User: The target is a bacterial N6 adenine-specific DNA methyltransferase N-terminal domain-containing protein.

Target sequence: MYVRGKYRDVILPMFVLRRLDCLLEETKEQVKEEVAFQMEEFGLPDQDTDALREASGYVFYNIADVSLKDLTGNPSQLENNFKHYLDSFSDNVKEIIEKFDLYSGLEF

Starting minibinder: SASLAELMEKYMKLADKTSKTATVLSPEIFLEQLEKMLEEIKEVLDEIEEEGEADEEEVEEKVMKVAKQFDKQDAEIAAEEAAKKKKKKG

Structure prediction before any mutation:
Amino acid sequence: MYVRGKYRDVILPMFVLRRLDCLLEETKEQVKEEVAFQMEEFGLPDQDTDALREASGYVFYNIADVSLKDLTGNPSQLENNFKHYLDSFSDNVKEIIEKFDLYSGLEF
Amino acid sequence: SASLAELMEKYMKLADKTSKTATVLSPEIFLEQLEKMLEEIKEVLDEIEEEGEADEEEVEEKVMKVAKQFDKQDAEIAAEEAAKKKKKKG
Repeated sequence: MYVRGKYRDVILPMFVLRRLDCLLEETKEQVKEEVAFQMEEFGLPDQDTDALREASGYVFYNIADVSLKDLTGNPSQLENNFKHYLDSFSDNVKEIIEKFDLYSGLEF
Repeated sequence: SASLAELMEKYMKLADKTSKTATVLSPEIFLEQLEKMLEEIKEVLDEIEEEGEADEEEVEEKVMKVAKQFDKQDAEIAAEEAAKKKKKKG
């Protein structure tokens, strides 16, 4: 059972993140391929951010291997997986996440 | 965490009921509109907290109202962008 004040803490991040996740879904395979290329060439997943934006088709991206829906299917690892998912966004989205405290209100 | 996962899924499904018009907006405008929608949703949630209104249905209804207002605003911006392109070509 979820406590009363927690509805507000969950609805805000889900509306934002789901909209972003749905847009990125169509090009997720292209982003995965670019991440794999950068891992091979540089040993890191995100050295060329322009290439990642081009792969995603937006001014933002997410390099995580999983979607937002995949996270809820593994409740025991939800906290770790959600942190990774949020950290995997481009910097411009991470700034929004920090500005609105989209993580801090969630209780795992 | 199982109850949080269930609530997260519920609100993702609720968000899916709103329009996803980003394919017609430029990517920069979409992110700006998303941030503005976030600010309005936060204001609505803060107002509910101040008034002591707390049932889940009221929260959902008010958040959905903001999201749908932004869907309409986004569609108007997209129509204005399309009209500008026609005038440039004319």

Reply: The structures and binding changes discussed here are all computed predictions, not measurements.

User: Binder Met12 touches target Arg18, Leu68, Lys69 and Thr72, Leu14 touches target Phe15, and Asp16 forms a salt bridge with target Arg18. So if I introduce Met12→Gln/Leu14→Tyr/Asp16→Gln, does predicted binding go down?

Reply: Yes, it drops sharply, and the mutant cannot be placed reliably on the target. Losing both a hydrophobic side chain and a charge pair may be responsible, but no single substitution can be blamed.

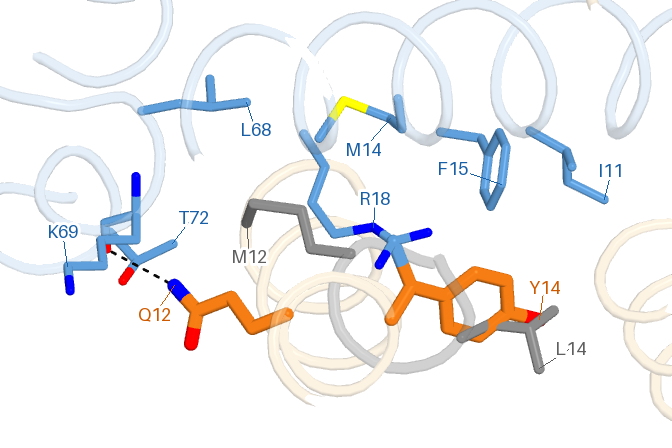
Met12→Gln/Leu14→Tyr, with old side chains gray, new ones orange, and target residues including Phe15, Arg18 and Leu68 blue. The close-ups each come from a single predicted structure, whose polar contacts are dashed; the text counts only contacts that most of the models share.

User: Binder Asp55 lies in a loop, with no lasting target contact. Tell me if Asp55→Thr compromises modelled binding.

Reply: No, predicted binding is intact. Threonine makes no lasting contact either, which probably explains it. The parent sequence, meaning the best design so far, stays unchanged.

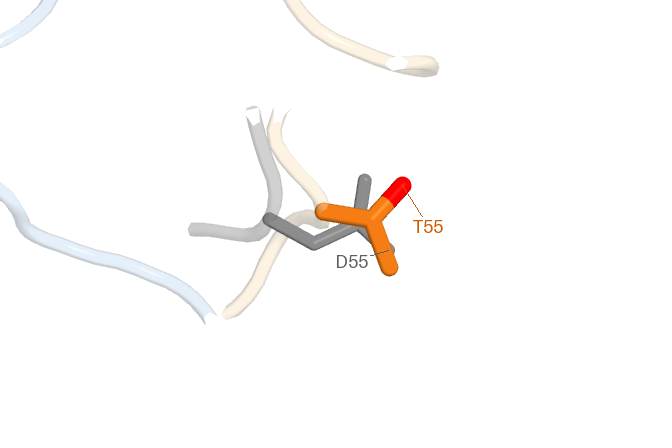
Asp55→Thr, with no target residue near enough to draw.

User: In binder helix 2, Glu28 grazes target Val59, Phe30 meets target Leu20, Leu23 and Phe60, and Leu38 meets target Leu12, Val16 and Phe100. Does Glu28→Arg/Phe30→Tyr/Leu38→Ala weaken predicted binding?

Reply: No, it strengthens it in the prediction, and this mutant becomes the parent sequence. Arg28 has no stable contact, Tyr30 keeps target Leu23 and Phe60, and Ala38 keeps only target Phe100. Binder Met12 gains target Met14 and binder Ile41 gains target Phe15, though binder Glu39 loses its salt bridge to target Lys99. The small alanine may let the helices settle closer, but its effect isn't isolated.

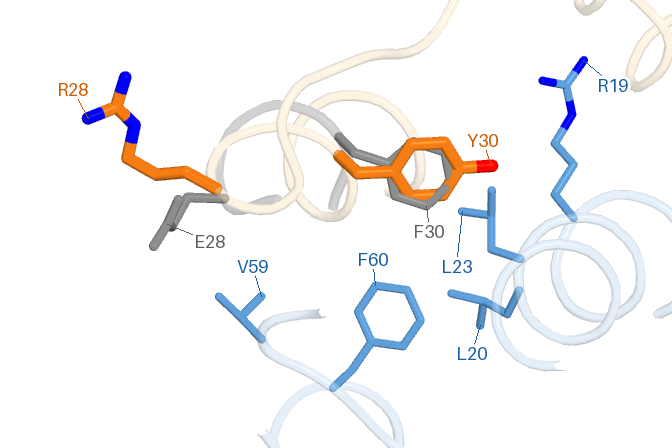
Phe30→Tyr and Glu28→Arg near target Leu20, Leu23, Val59 and Phe60.

User: Binder Pro27, early in helix 2, rests against target Tyr58. Will Pro27→Ser let the binder engage the target more strongly in the model?

Reply: Yes, it is predicted to bind more strongly, and Ser27 joins the parent sequence. It touches target Tyr58 and Val59 and hydrogen-bonds to the Val59 backbone, while binder Glu35 gains target Ile96. That hydrogen bond, which proline cannot donate, likely explains the gain.

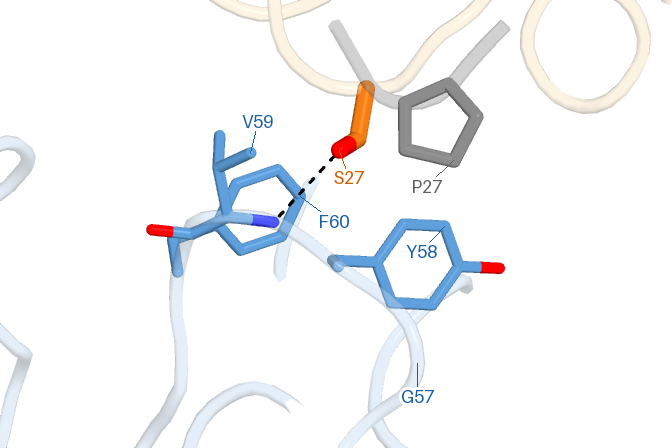
Pro27→Ser beside target Tyr58 and Val59.

User: Binder Tyr11 lies against target Val10, Ile11 and Met14, and Ala38 against target Phe100. If I introduce Tyr11→Trp/Ala38→Tyr, does computed binding go down?

Reply: Yes, it drops in the prediction. Trp11 trades target Val10 for Tyr7 and Phe15. Tyr38 adds target Leu12, Val16 and Leu102, plus a hydrogen bond to the Phe100 backbone. Yet binder Leu4, Leu14 and Tyr30 lose contacts, suggesting that the added bulk shifts the binder's seating.

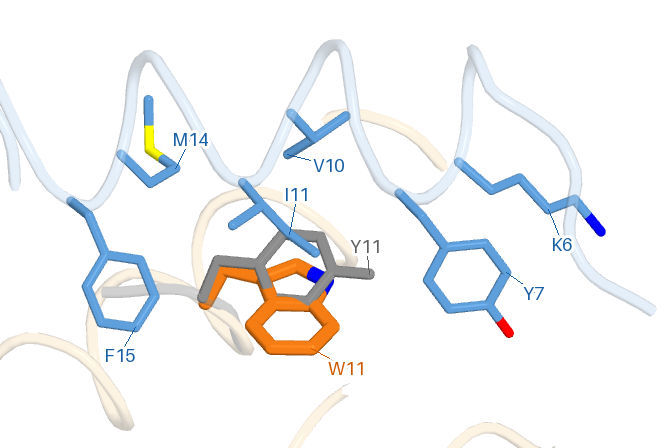
Tyr11→Trp among target Tyr7, Val10, Ile11, Met14 and Phe15.

User: Binder Met8, in helix 1, nestles among target Met14, Thr72, Leu78 and Phe82. Tell me if Met8→Lys compromises predicted binding.

Reply: Yes, modelled binding is severely compromised. Lys8 touches target Val10, Leu78 and Gly105, hydrogen-bonding to the Gly105 backbone, and binder Leu4 loses target Val10, Leu78 and Leu106. This largely hydrophobic pocket probably cannot accommodate a charge.

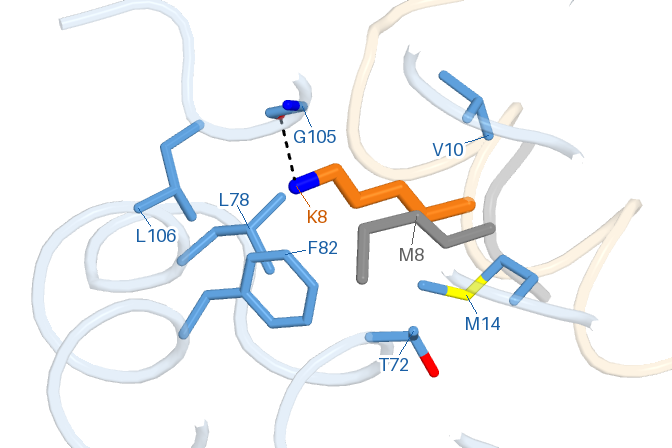
Met8→Lys with target Met14, Leu78, Phe82 and Gly105.

User: Binder Ser27 touches target Tyr58 and Val59 and bonds to the latter's backbone. Does Ser27→Met weaken modelled binding?

Reply: Yes, it is predicted to. Methionine keeps only target Tyr58 and has no hydroxyl to offer, which supports the idea that serine's hydrogen bond matters.

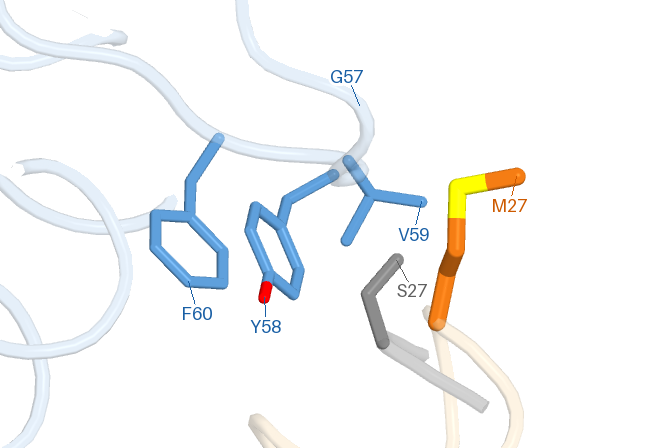
Ser27→Met beside target Tyr58 and Val59.

User: Binder Glu35, in helix 2, touches target Ile96 and Phe100 and pairs with target Lys99. Will Glu35→Phe make predicted engagement stronger?

Reply: No, it is expected to bind about as strongly, so Glu35 stays. Phe35 lies against target Lys99 and Phe100, and binder Leu4 loses target Leu106. Ring packing may roughly repay the lost salt bridge.

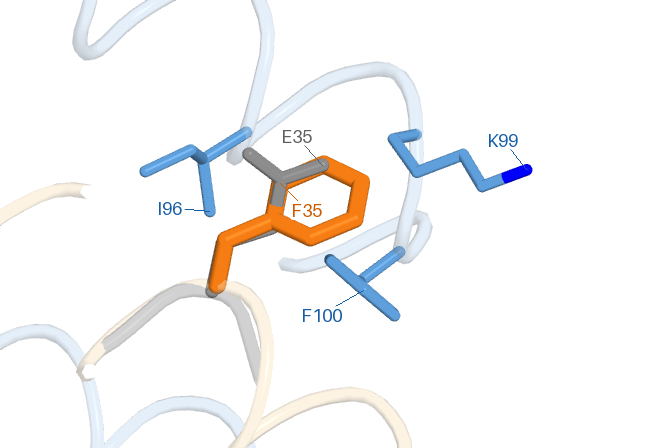
Glu35→Phe with target Ile96, Lys99 and Phe100.

User: Binder Leu14, in helix 1, leans on target Phe15. So if I introduce Leu14→Ile, does modelled binding go down?

Reply: No, the prediction holds steady, and the parent sequence keeps leucine. The similarly hydrophobic isoleucine still touches target Phe15 and seems to do the same job. Binder Thr18 gains a backbone hydrogen bond to target Arg19 and binder Ser19 reaches target Cys22, while binder Asp16 loses packing against target Arg18.

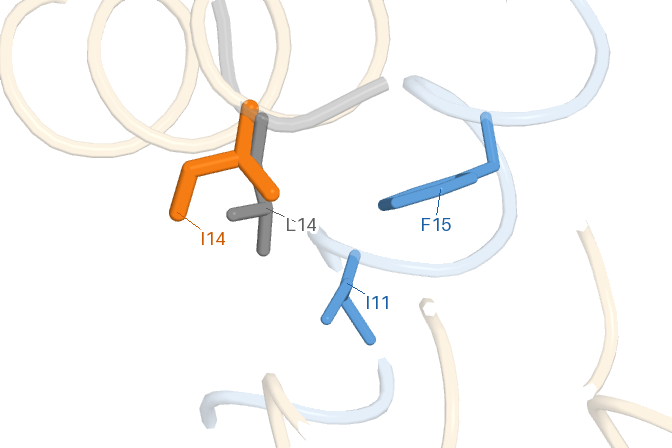
Leu14→Ile near target Ile11 and Phe15.

User: Binder Asp46 forms a salt bridge with target Arg8, and Glu60, in helix 3, just brushes target Ile11. Tell me if Asp46→Glu/Glu60→Tyr compromises computed binding.

Reply: Yes, predicted binding is compromised. Glu46 loses the salt bridge, and Tyr60 still hardly reaches target Ile11. Binder Val59 gains target Tyr7, while binder Tyr30 loses target Phe60. This mutant alone cannot show which substitution is at fault.

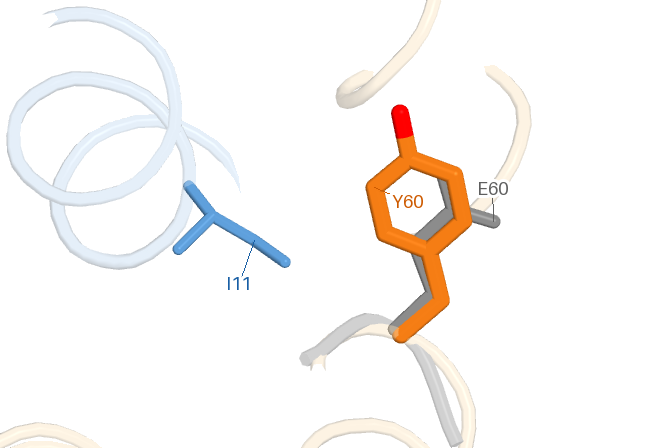
Glu60→Tyr near target Ile11.

User: Binder Val24, in a loop, has no regular target partner, while Ile41, in helix 2, meets target Leu12 and Phe15. Does Val24→Lys/Ile41→Met weaken predicted binding?

Reply: No, it strengthens modelled binding, and both substitutions enter the parent sequence. Lys24 also lacks a regular partner, and Met41 keeps the same ones. Binder Ser19 gains target Cys22 and binder Lys42 gains target Leu12, while binder Leu4 and Ala5 lose target Val10 and Thr72, respectively. Flexible methionine may fit better, but the contacts don't settle the cause.

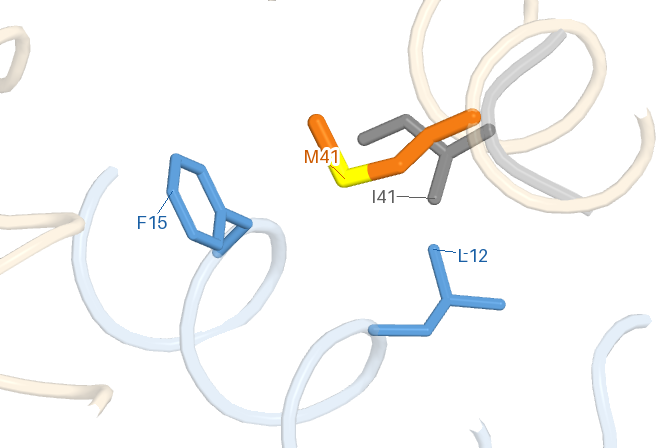
Ile41→Met against target Leu12 and Phe15.

User: Binder Asp46 still pairs with target Arg8. Will Asp46→Glu alone let the binder engage more strongly in the model?

Reply: No, predicted binding is about as strong, so Asp46 stays. The salt bridge disappears again, and binder Met8 gains target Val10. The bridge therefore looks dispensable, hinting that Glu60→Tyr contributed to the earlier drop, although the parent sequence has since changed.

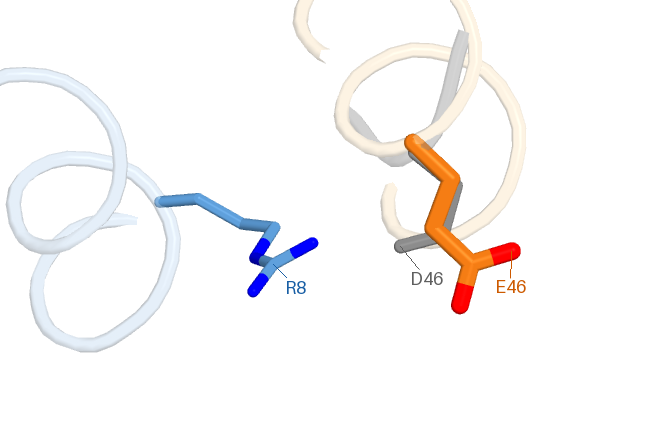
Asp46→Glu near target Arg8.

User: Binder Lys20, in a loop, skims target Cys22 and Leu23. In helix 2, Leu45 touches target Arg8 and Ile11, and Glu50 has no stable contact. If I introduce Lys20→Leu/Leu45→Val/Glu50→Asp, does predicted binding go down?

Reply: Yes, computed binding drops. Leu20 settles on target Arg19 and Cys22, Val45 loses target Ile11, and Asp50 remains unengaged. Binder Ser1, Leu4 and Ala5 gain contacts, while binder Ser19, Thr23 and Met37 lose some. Valine may be too short, or the loop may be disturbed.

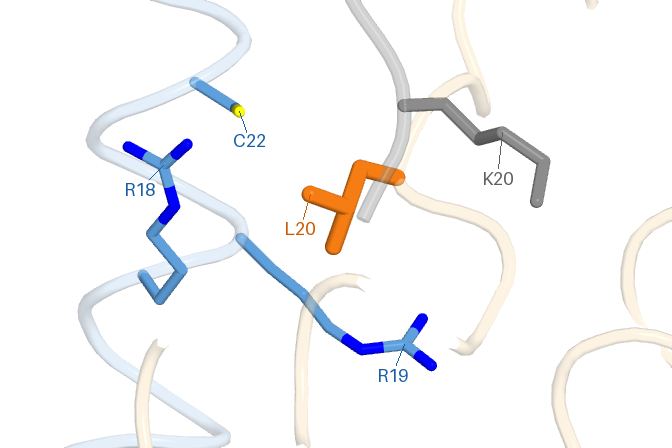
Lys20→Leu with target Arg18, Arg19 and Cys22.

User: Binder Ala5 touches target Pro75, Met8 touches target Met14, Leu78 and Phe82, and Tyr30 touches target Leu23 and Phe60. Tell me if Ala5→Leu/Met8→Gln/Tyr30→Phe compromises modelled binding.

Reply: Yes, predicted binding suffers. Leu5 keeps target Pro75 and Phe30 adds target Arg19 and Leu20, but Gln8 touches only target Val10. Binder Leu4, Glu9 and Leu14 also lose contacts. Polar glutamine leaving the pocket is a plausible cause, though not an isolated one.

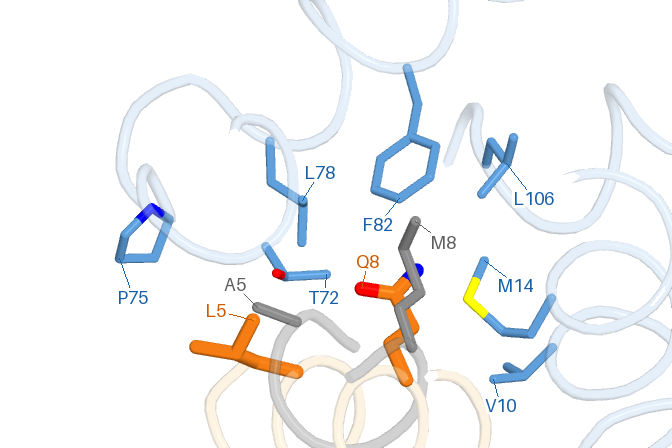
Met8→Gln and Ala5→Leu near target Val10, Met14, Pro75, Leu78 and Phe82.

User: Binder Met8 occupies that same pocket, and Glu56, in helix 3, rests on target Tyr7. Does Met8→Leu/Glu56→Leu weaken computed binding?

Reply: Yes, it does in the prediction. Leu56 keeps target Tyr7, while Leu8 touches target Val10, Met14 and Leu78 but misses Phe82. Binder Met12 and Ser19 lose contacts too. Methionine's longer reach may matter as well as its hydrophobicity, though Leu56 could share the blame.

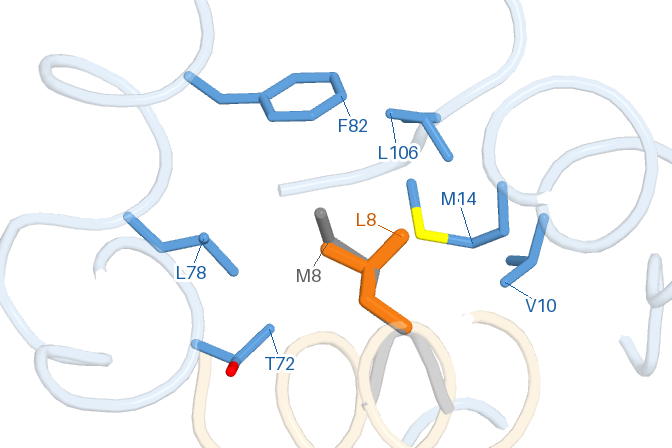
Met8→Leu among target Val10, Met14, Leu78 and Phe82.

User: Binder Leu34, in helix 2, fits against target Val16, Arg19 and Leu20. Will Leu34→Phe let the binder engage more strongly in the prediction?

Reply: No, it is predicted to bind far less strongly. Phe34 trades target Arg19 for Ile96. Despite gains at binder Ala5 and Leu45, binder Ser19 and Met37 lose packing, and binder Ala67 loses its backbone hydrogen bond to target Arg19. The ring is probably too bulky here.

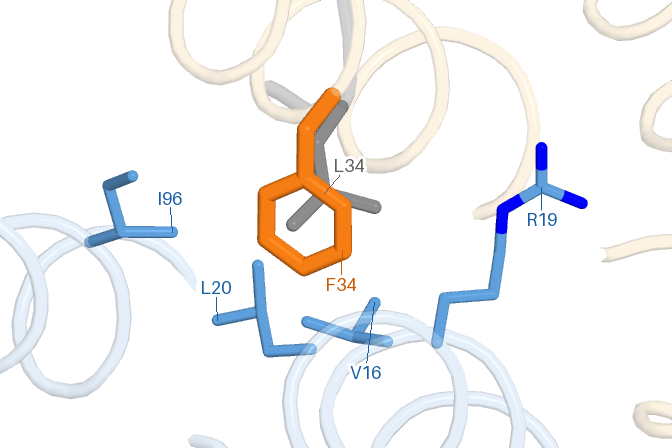
Leu34→Phe with target Val16, Arg19, Leu20 and Ile96.

User: Binder Ala38 touches only target Phe100. So if I introduce Ala38→Ile, does modelled binding go down?

Reply: Yes, predicted binding drops steeply. Ile38 adds target Leu12 and Val16, and binder helix 1 gains contacts, but binder Ser19, Thr23 and Leu34 lose target Cys22, Leu23 and Arg19, respectively. A larger residue likely wedges the surfaces apart, consistent with the earlier leucine and tyrosine at this position.

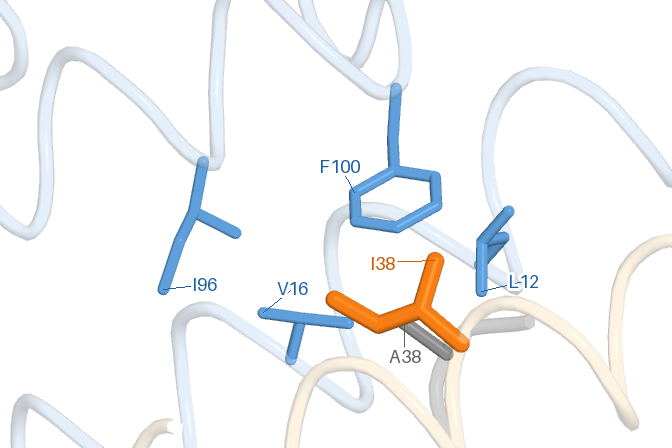
Ala38→Ile among target Leu12, Val16 and Phe100.

User: Binder Met8 sits against target Met14, Leu78 and Phe82. In helix 3, Met64 touches target Phe15, and Lys87 has no lasting contact. Tell me if Met8→Gln/Met64→Lys/Lys87→Ala compromises predicted binding.

Reply: Yes, computed binding is badly compromised. Gln8 keeps only target Met14, and neither Lys64 nor Ala87 holds a contact. Binder Leu4, Ala5 and Glu9 lose packing, and new hydrogen bonds from binder Tyr30 and Glu56 apparently cannot offset making two hydrophobic sites polar.

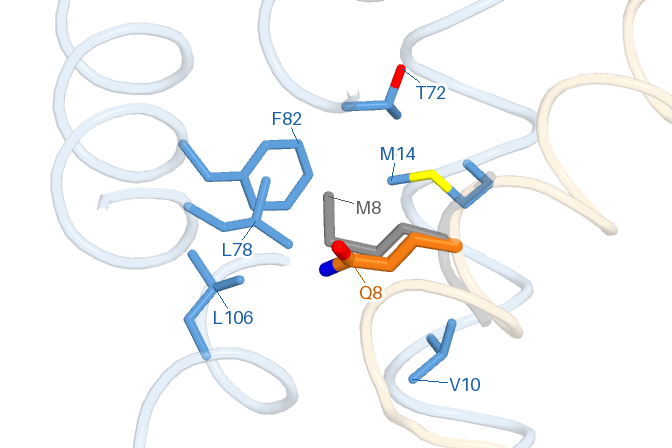
Met8→Gln near target Met14, Leu78 and Phe82.

User: Binder Ala22, in a loop, grazes target Leu23 and Tyr58, Arg28 grazes target Val59, and Glu49, in helix 2, forms a salt bridge with target Arg8. Does Ala22→Val/Arg28→Tyr/Glu49→Gly weaken modelled binding?

Reply: Yes, it is expected to. Val22 has no stable contact, Tyr28 rests on target Val59, and Gly49 scarcely reaches target Arg8. Binder Ser19 and Ala67 lose contacts as well. Glycine removes the charge pair and may loosen the helix, but the other substitutions could contribute.

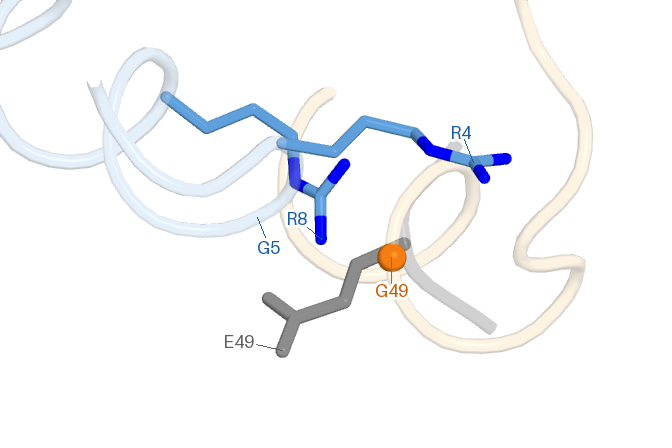
Glu49→Gly near target Arg4, Gly5 and Arg8.

User: Which design comes out best, and what does this target want?

Reply: The best carries Val24→Lys/Pro27→Ser/Glu28→Arg/Phe30→Tyr/Leu38→Ala/Ile41→Met. It is predicted to bind far better than the starting design, with a confidently modelled interface.

Final sequence: SASLAELMEKYMKLADKTSKTATKLSSRIYLEQLEKMAEEMKEVLDEIEEEGEADEEEVEEKVMKVAKQFDKQDAEIAAEEAAKKKKKKG

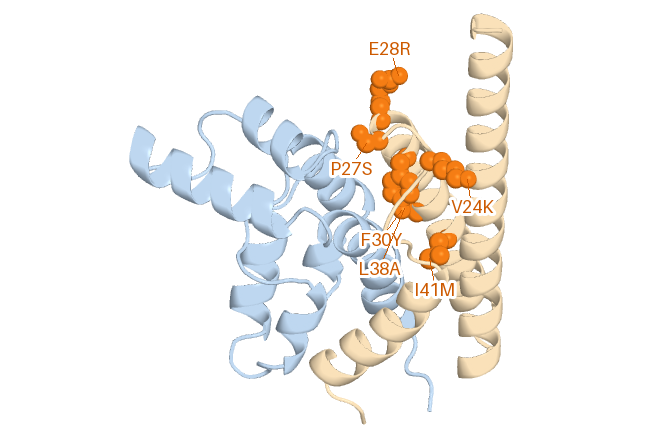
The final complex, with the target pale blue, the binder pale orange, and side chains that differ from the start as orange spheres.

The predictions favor a closely fitted hydrophobic face. On binder helix 1, that means Met8 reaching target Met14, Leu78 and Phe82, flanked by binder Leu4, Tyr11 and Met12. On helix 2, they favor serine at 27 for the target Val59 backbone, leucine at 34 against target Val16, Arg19 and Leu20, and a small alanine at 38 beside target Phe100. Binder Met41 and Met64 cover target Phe15, though neither is tested alone.

Binder Asp16, Glu49 and Asp71 pair with target Arg18, Arg8 and Arg19, respectively, and seem worth keeping acidic, whereas the salt bridges from binder Glu35 and Asp46 look replaceable. The predictions argue against charged, polar or shorter residues at binder position 8, losing the hydrogen bond at 27, and extra bulk at 34 or 38, where a new local contact can come at the expense of the wider fit.